# An antibody against a Salinimonas Hpt domain

A methionine on a loop of the target, an Hpt domain-containing protein from Salinimonas, meets three loops of the starting antibody Fv at once. Nearby helices present both hydrophobic and charged side chains.

Target sequence: MSDTPITFNREGALQRLMNNETLLNRILEIFFGQAETRLSDIRQDIQQGRYSDAQATTHGLKGSAGEVGAERLHRCLGDLEKALKENSAQAEELYKVAVVEYQQFSQQAR

Starting Fv: VH: EVQLQQSGTVLARPGASVKMSCEASGYTFTSFIIHWVKQRPGQGLEWIGAISPGNGLTSYIQKFKGKAKLTAVTSTTSVYMELSSLTNEDSAVYYCTLFDDYPFEDYWGQGTLVTVSA VL: EIVLTQSPVTLSVTPGDSVSLSCRASRDIEYYLHWFQQTSHESPRLLIKYADTLQSGIPSRFSGSGSGTDFTLSINSVETEDFGMYFCQQSVEYPYTFGGGTKLEIK

In silico complex, binder last:
Amino acid sequence: MSDTPITFNREGALQRLMNNETLLNRILEIFFGQAETRLSDIRQDIQQGRYSDAQATTHGLKGSAGEVGAERLHRCLGDLEKALKENSAQAEELYKVAVVEYQQFSQQAR
Amino acid sequence: EVQLQQSGTVLARPGASVKMSCEASGYTFTSFIIHWVKQRPGQGLEWIGAISPGNGLTSYIQKFKGKAKLTAVTSTTSVYMELSSLTNEDSAVYYCTLFDDYPFEDYWGQGTLVTVSA
Amino acid sequence: EIVLTQSPVTLSVTPGDSVSLSCRASRDIEYYLHWFQQTSHESPRLLIKYADTLQSGIPSRFSGSGSGTDFTLSINSVETEDFGMYFCQQSVEYPYTFGGGTKLEIK
């Protein structure tokens, strides 16, 4: 892999928005307004064995993370989604990693 | 509901200029980037450029610098593209679009057909 | 400018076949690669965003994979409505660029 994902690629996200800082801030507000609920839903679905439902929510959150430049979180959510598709016991550990990466992203982007 | 409504078909002669419009509705006009894409008959898609109505900044691919000019008018929530010094190579459908925008949807105008003939 | 090279240019198949379409980038674009479909006469529409994320409303027979410079769009069991053009597009930096397209046609 020639690229190394970082917690928040702010410069990349801003450049993709043509340096519109107001737009970036609005997109981040929408992301944060939804992300914690989605993470909670994923956890509940994993705990209840509803891996298909958890996978669907993870898929949506992964897309959101990609758009805001949360590169490490995006990668972790991809790994979690794969584990959920495969009904892997690793899903619980990968969920914990995703929460850590979300918190790191939140500290840098808020 | 987000909609992009483009202006109608243009018949033009070589050397002329054309200005086409893309009227946006169903979202906050200054919150998104509008992109323009060219497609000649039976050909692929070419990205022309983009405009951020919120700050007025534009970006163009090198091929279209000096050829295309993007402007935005907030009061009518419209973006315009002017193509200058038309040639037969400019005969194409031109789309305005929102893609990679939050919340994860793409929206395309219906396209504006430009025909340049001697 | 980042060049995206799609192959094959044309792919002739019968409904029910499974296919893979390739997109290669001239530089590492991480996961900022998207796939669009354009059937017969309409505006393109997004199928896959960020290399492997299926857009809402797109049938699950479509999937994407890859990262860096090599990307694949897969269609499991092609249906008659799938024939048309497929384009990849990068959004890692301006200017955005499209691949040359792959035509999926009935044989």

All structures and binding outcomes here are computed predictions, not measurements. Numbering is sequential along each chain and follows no antibody scheme.

## The hydrophobic patch and the acidic edge

Round 1 pairs heavy-chain Tyr102Phe with light-chain Glu30Lys. The tyrosine lies against target Ile27, Ile30, Phe31, Ser64 and Glu67 and hydrogen-bonds to Gln34, while the glutamate sits near target Glu71. Introducing the pair leaves predicted affinity about unchanged, so the starting design remains the current lead. Lys30 forms a salt bridge with Glu71, but Phe102 has no steady contact, so a gain and a loss may cancel.

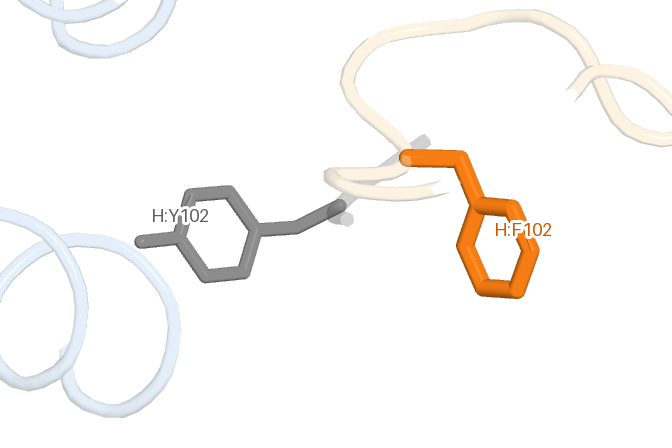
Heavy-chain Tyr102Phe, old binder overlaid on the new pose, with the old side chain gray, the new one orange and no target residue (blue in other close-ups) near enough to draw. In every panel, a dashed line is a polar contact in that particular model; a bond that most other predictions lack is treated as absent in the text.

Round 2 tries light-chain Glu30Leu, again beside target Glu71, and Leu54Arg, where the leucine grazes target His59. The prediction improves on the current lead, and both mutations are kept. Leu30 rests against target Asp3, Pro5 and Glu71, light-chain Tyr31 gains a hydrogen bond to the target's Gly66 backbone, and Arg54 still only grazes His59. Removing a negative charge from acidic surroundings is the likelier cause, though neither mutation is tested alone.

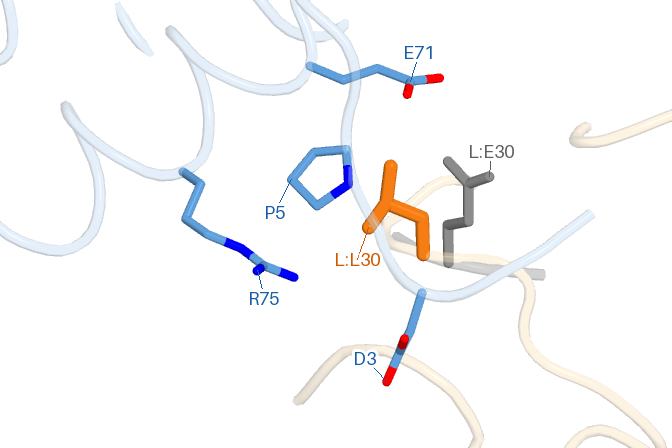
Light-chain Glu30Leu with target Asp3, Pro5, Glu71 and Arg75.

Round 3 combines heavy-chain Tyr102Gln with light-chain Asp52Gly and Tyr94Ser. In the current lead, Tyr102 touches target Ile27 and Ile30, Asp52 pairs with target Lys62, and Tyr94 covers target Gln15, Arg16 and Met18. The variant is predicted to grip far less firmly and is dropped. It cannot be placed reliably on the target, plausibly because two aromatic surfaces and a salt bridge disappear together.

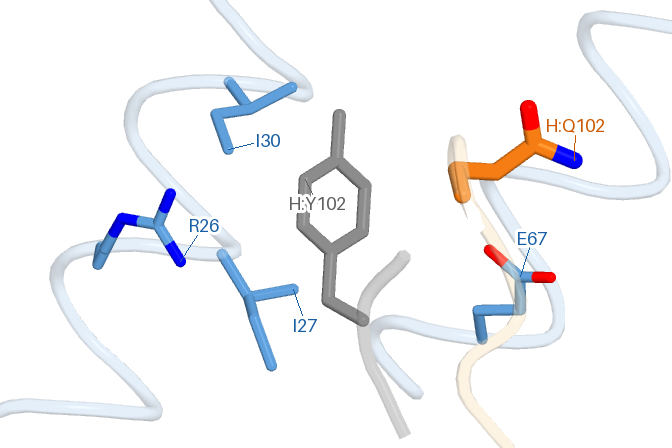
Heavy-chain Tyr102Gln, overlaid on the earlier pose, with target Arg26, Ile27, Ile30 and Glu67.

## The light chain around target Gly66 and Arg16

Round 4 makes light-chain Leu30Thr, Tyr50Phe and Ser91Thr. Leu30 contacts target Asp3, Pro5 and Glu71, Tyr50 lies over target Gly66 and Glu67, and Ser91 brushes target Arg16. Modelled affinity stays about where it was, and nothing is kept. Phe50 preserves the packing, suggesting that the hydroxyl is dispensable. Both threonines make only glancing contact, and light-chain Tyr31 loses its hydrogen bond.

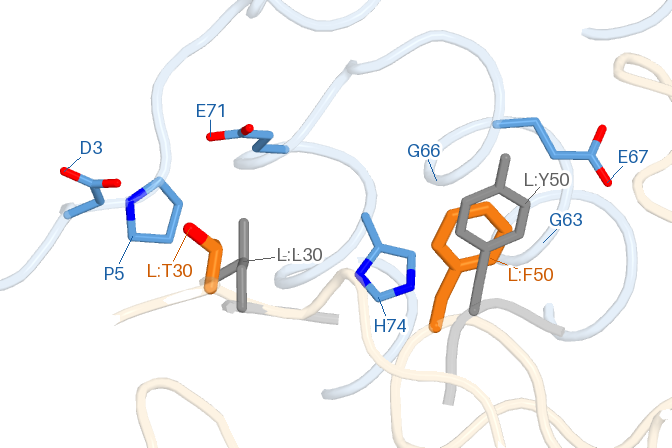
Light-chain Tyr50Phe and Leu30Thr with target Asp3, Pro5, Gly66, Glu67 and Glu71.

Round 5 tests light-chain Ser91Leu alone, at the fringe of target Arg16. It makes predicted binding essentially no different, so the current lead stands. The leucine scarcely reaches Arg16, which gains packing from light-chain Tyr96 and loses it from light-chain Tyr94, perhaps an even trade.

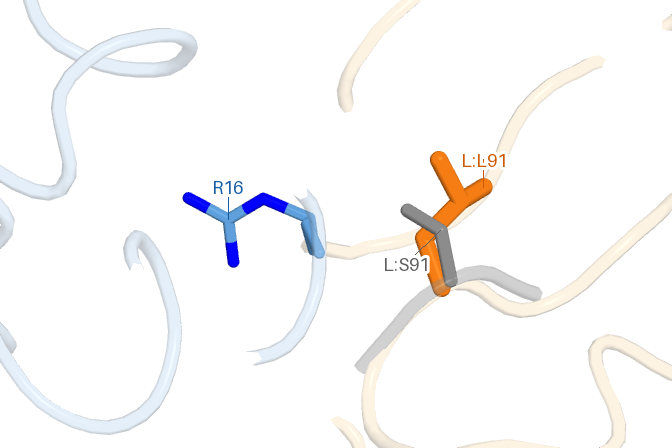
Light-chain Ser91Leu with target Arg16.

## The methionine loop and the target's glutamates

Round 6 brings together heavy-chain Ile33Leu and Phe104Asp and light-chain Asp52Leu. Ile33 touches target Leu17 and Met18, Phe104 leans on target Glu67, and Asp52 bridges to target Lys62. The set is expected to lower affinity sharply and is discarded. No dependable complex emerges, but placing an acid beside Glu67 while removing the partner of Lys62 is probably costly.

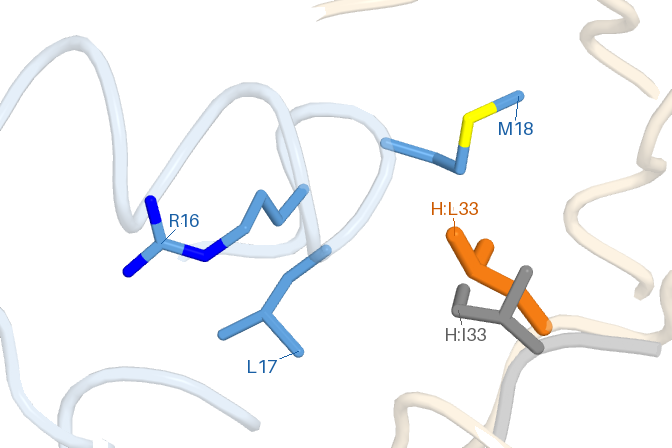
Heavy-chain Ile33Leu, overlaid on the earlier pose, with target Arg16, Leu17 and Met18.

Round 7 makes heavy-chain Ser52Gly and light-chain Tyr32Trp and Tyr94Lys. Ser52 touches target Met18, and both tyrosines contact target Arg16, with Tyr32 also hydrogen-bonding to target Glu71. Introducing these mutations greatly decreases predicted affinity, and they are rejected. The binding geometry is uncertain, but lysine may repel Arg16, and tryptophan lacks the hydroxyl that probably engages Glu71.

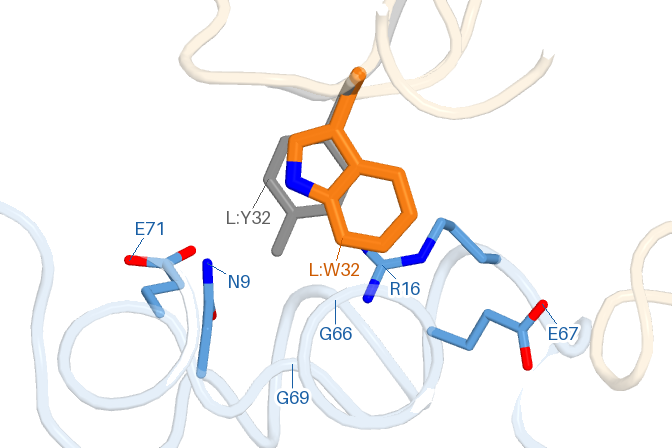
Light-chain Tyr32Trp with target Asn9, Arg16, Gly66, Glu67, Gly69 and Glu71.

Round 8 shrinks two peripheral residues through heavy-chain Leu57Ala and light-chain Tyr96Asn. The leucine skims target Met18 and Asn19, and the tyrosine skims target Arg16. The prediction shows little change from the current lead, which is retained. Ala57 settles against Met18 and Asn96 makes no lasting contact, so neither original side chain seems essential here.

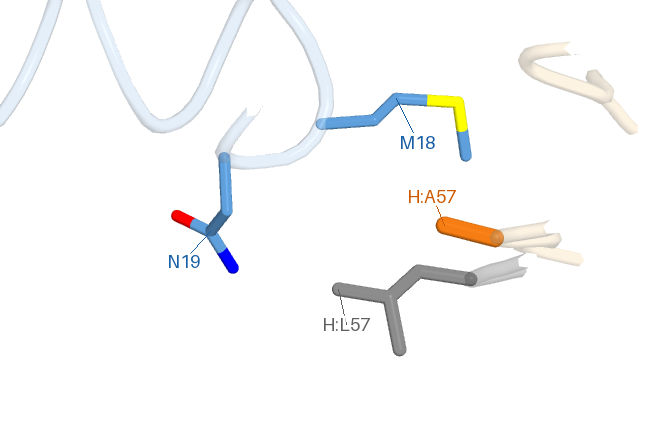
Heavy-chain Leu57Ala with target Met18 and Asn19.

## CDR-H3 and the neighbouring light-chain loops

Round 9 combines heavy-chain Tyr102Glu with light-chain Tyr31Gln and Arg54Leu. Tyr102 touches target Ile27 and Ile30, Tyr31 spans target Gly66, Glu71 and His74, and Arg54 grazes target His59. The resulting binder is predicted to hold far less firmly and is set aside. With no trustworthy structure, one can only infer that a charge suits the hydrophobic patch poorly, and that losing the Tyr31 ring may add to the cost.

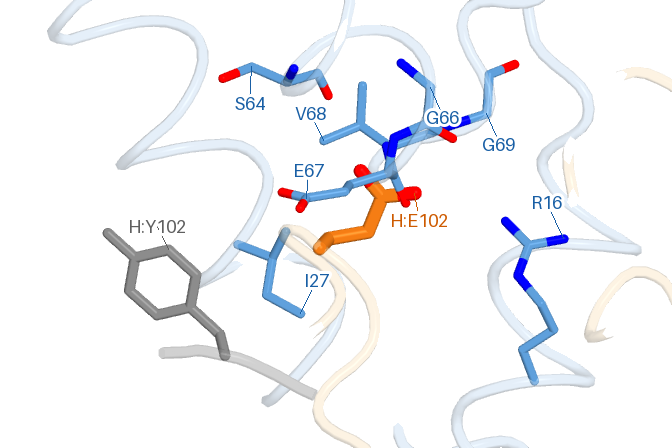
Heavy-chain Tyr102Glu, overlaid on the earlier pose, with target Ile27, Ser64, Glu67 and Val68.

Round 10 makes heavy-chain Asp101Tyr and Tyr102Leu with light-chain Tyr94Phe. Asp101 has no stable partner, Tyr102 meets the two target isoleucines, and Tyr94 hydrogen-bonds to the backbone of target Arg16. Computed affinity rises, and all three are carried forward. Tyr101 reaches target Leu17 and Ile27. Leu102 fits against target Ile27, Ile30, Phe31 and Ser64, and its backbone hydrogen-bonds to Glu67. Phe94 gives up the hydrogen bond but still touches target Arg16 and Met18. Fuller coverage of the hydrophobic patch probably explains the gain, though individual contributions cannot be separated.

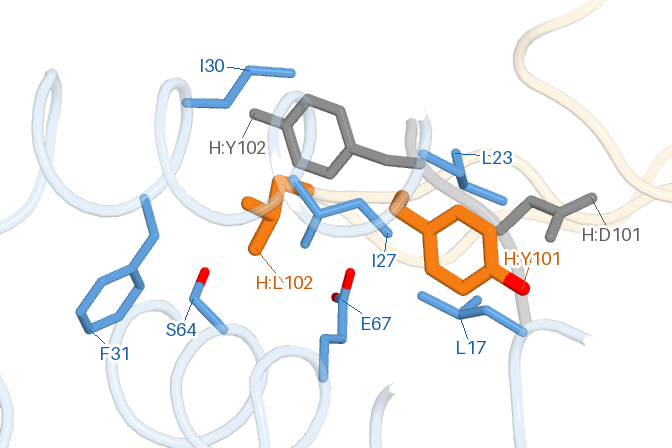
Heavy-chain Tyr102Leu and Asp101Tyr, old binder overlaid on the new pose, with target Leu17, Ile27, Ile30, Phe31 and Glu67.

Round 11 tries light-chain Asp28Glu, Ser91Leu and Val92Asp. Asp28 contacts target Ser2 and the like-charged Asp3, while the other two brush target Arg16. Together they make predicted binding stronger and join the current lead. Glu28 touches Asp3, Asp92 grazes target Gln15, and both Leu91 and light-chain Tyr96 press against Arg16. Since Ser91Leu alone is neutral in round 5, the gain may depend on its companions or on the changed background.

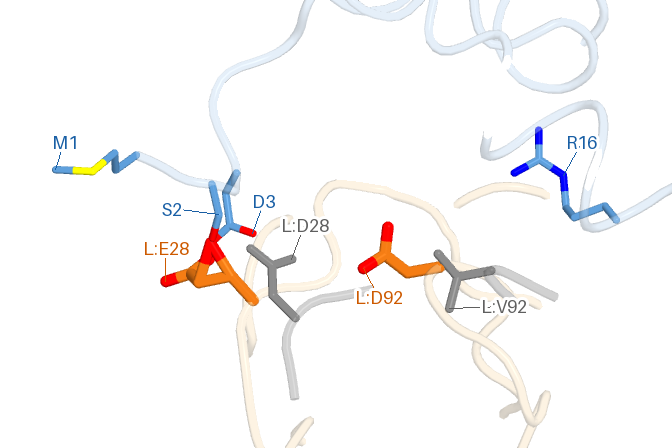
Light-chain Asp28Glu and Val92Asp with target Met1, Ser2, Asp3 and Arg16.

Round 12 tests heavy-chain Phe99Asn, at a position with no persistent target contact. The mutation is expected to raise affinity and is kept. Asn99 does not engage the target either. Elsewhere, the heavy-chain Phe104 backbone regains a hydrogen bond to target Glu67, while other contacts lapse. The contacts do not clearly explain this result, although the loop may settle differently.

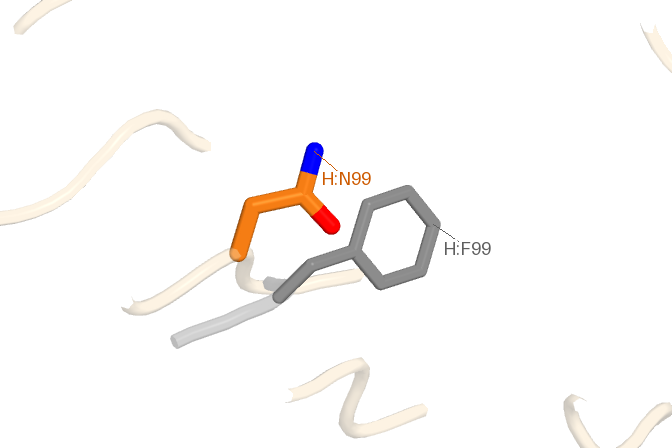
Heavy-chain Phe99Asn, with no target residue near enough to draw.

## Around target Leu17 and Glu71

Round 13 combines heavy-chain Tyr101Lys with light-chain Leu30Thr and Tyr32Gln. Tyr101 covers target Leu17 and Ile27, Leu30 touches target Pro5 and Glu71, and Tyr32 engages target Arg16 and Glu71. Introducing them decreases predicted affinity steeply, so none is kept. Lys101 and Thr30 lose steady contact, and Gln32 hydrogen-bonds to target Glu67 instead. Because Thr30 is tolerated in round 4, the lost rings are the likelier cause.

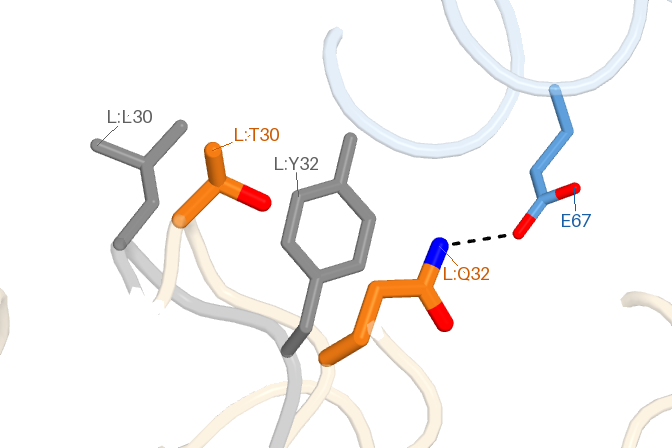
Light-chain Tyr32Gln and Leu30Thr, old binder overlaid on the new pose, with target Glu67.

Round 14 makes light-chain Glu28Asp, Leu30Lys and Phe94Tyr. Glu28 touches target Asp3, Leu30 meets target Pro5 and Glu71, and Phe94 now rests on target Gln15. The prediction is a regression from the current lead, which stays. Tyr94 restores the hydrogen bond to target Arg16, but Asp28 no longer packs against Asp3, Lys30 leaves Pro5, and heavy-chain contacts with target Met18, Asn20 and Leu23 are lost. These scattered losses may outweigh the recovered bond.

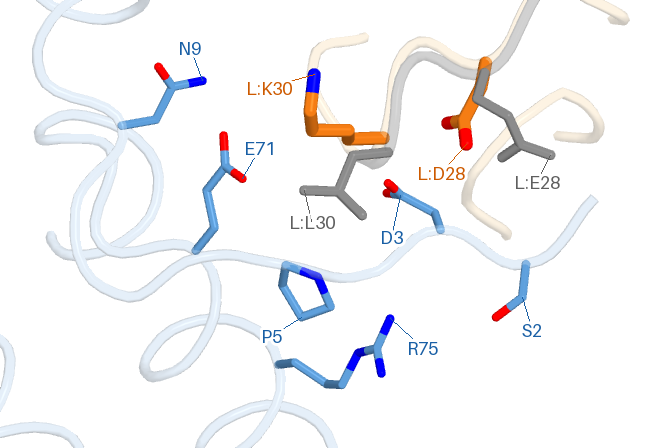
Light-chain Leu30Lys and Glu28Asp with target Ser2, Asp3, Pro5 and Glu71.

Round 15 pairs heavy-chain Tyr101Asp with light-chain Tyr32Asn, replacing one ring on target Leu17 and Ile27 and another on target Arg16 and Glu71. This yields a binder predicted to grip far less firmly, and it is dropped. No reliable bound arrangement is found, and these short polar side chains probably cannot replace the aromatic packing.

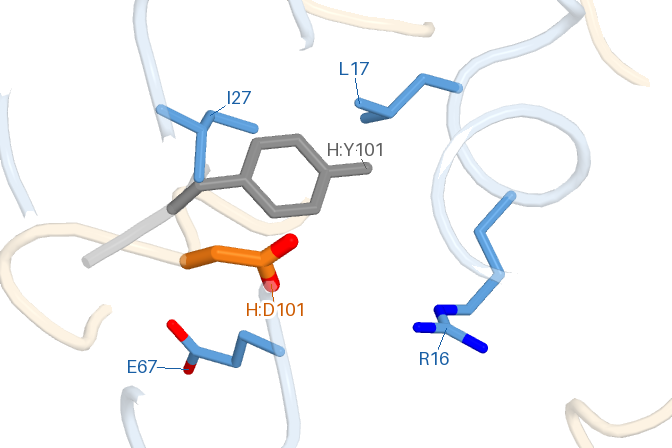
Heavy-chain Tyr101Asp with target Arg16, Leu17, Ile27 and Glu67.

## The whole interface

The best design is the lead from round 12, predicted to bind far better than the start. It carries heavy-chain Phe99Asn, Asp101Tyr and Tyr102Leu, and light-chain Asp28Glu, Glu30Leu, Leu54Arg, Ser91Leu, Val92Asp and Tyr94Phe.

Final Fv: VH: EVQLQQSGTVLARPGASVKMSCEASGYTFTSFIIHWVKQRPGQGLEWIGAISPGNGLTSYIQKFKGKAKLTAVTSTTSVYMELSSLTNEDSAVYYCTLNDYLPFEDYWGQGTLVTVSA VL: EIVLTQSPVTLSVTPGDSVSLSCRASREILYYLHWFQQTSHESPRLLIKYADTRQSGIPSRFSGSGSGTDFTLSINSVETEDFGMYFCQQLDEFPYTFGGGTKLEIK

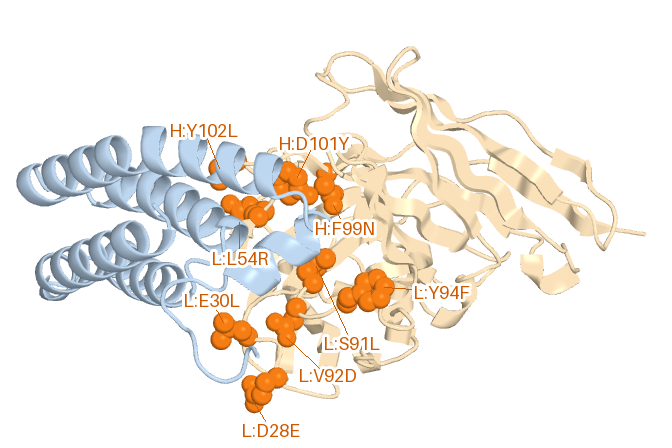
The final complex, target pale blue and binder pale orange, with side chains that differ from the start as orange spheres.

The predictions favor an aromatic residue at heavy-chain 101 and a hydrophobic one at 102, covering target Leu17, Ile27, Ile30 and Phe31. They also favor heavy-chain Asn99, the only gain traced to a single mutation, and keeping heavy-chain Ile33 by target Met18 and Phe104 by target Glu67.

On the light chain, they favor an uncharged residue at 30 and tyrosines at 31 and 32 around target Glu71, an aspartate at 52 for target Lys62, and an aromatic ring at 94. They disfavor charged or small polar replacements for the main packing residues on either chain, although that evidence comes from combined mutations.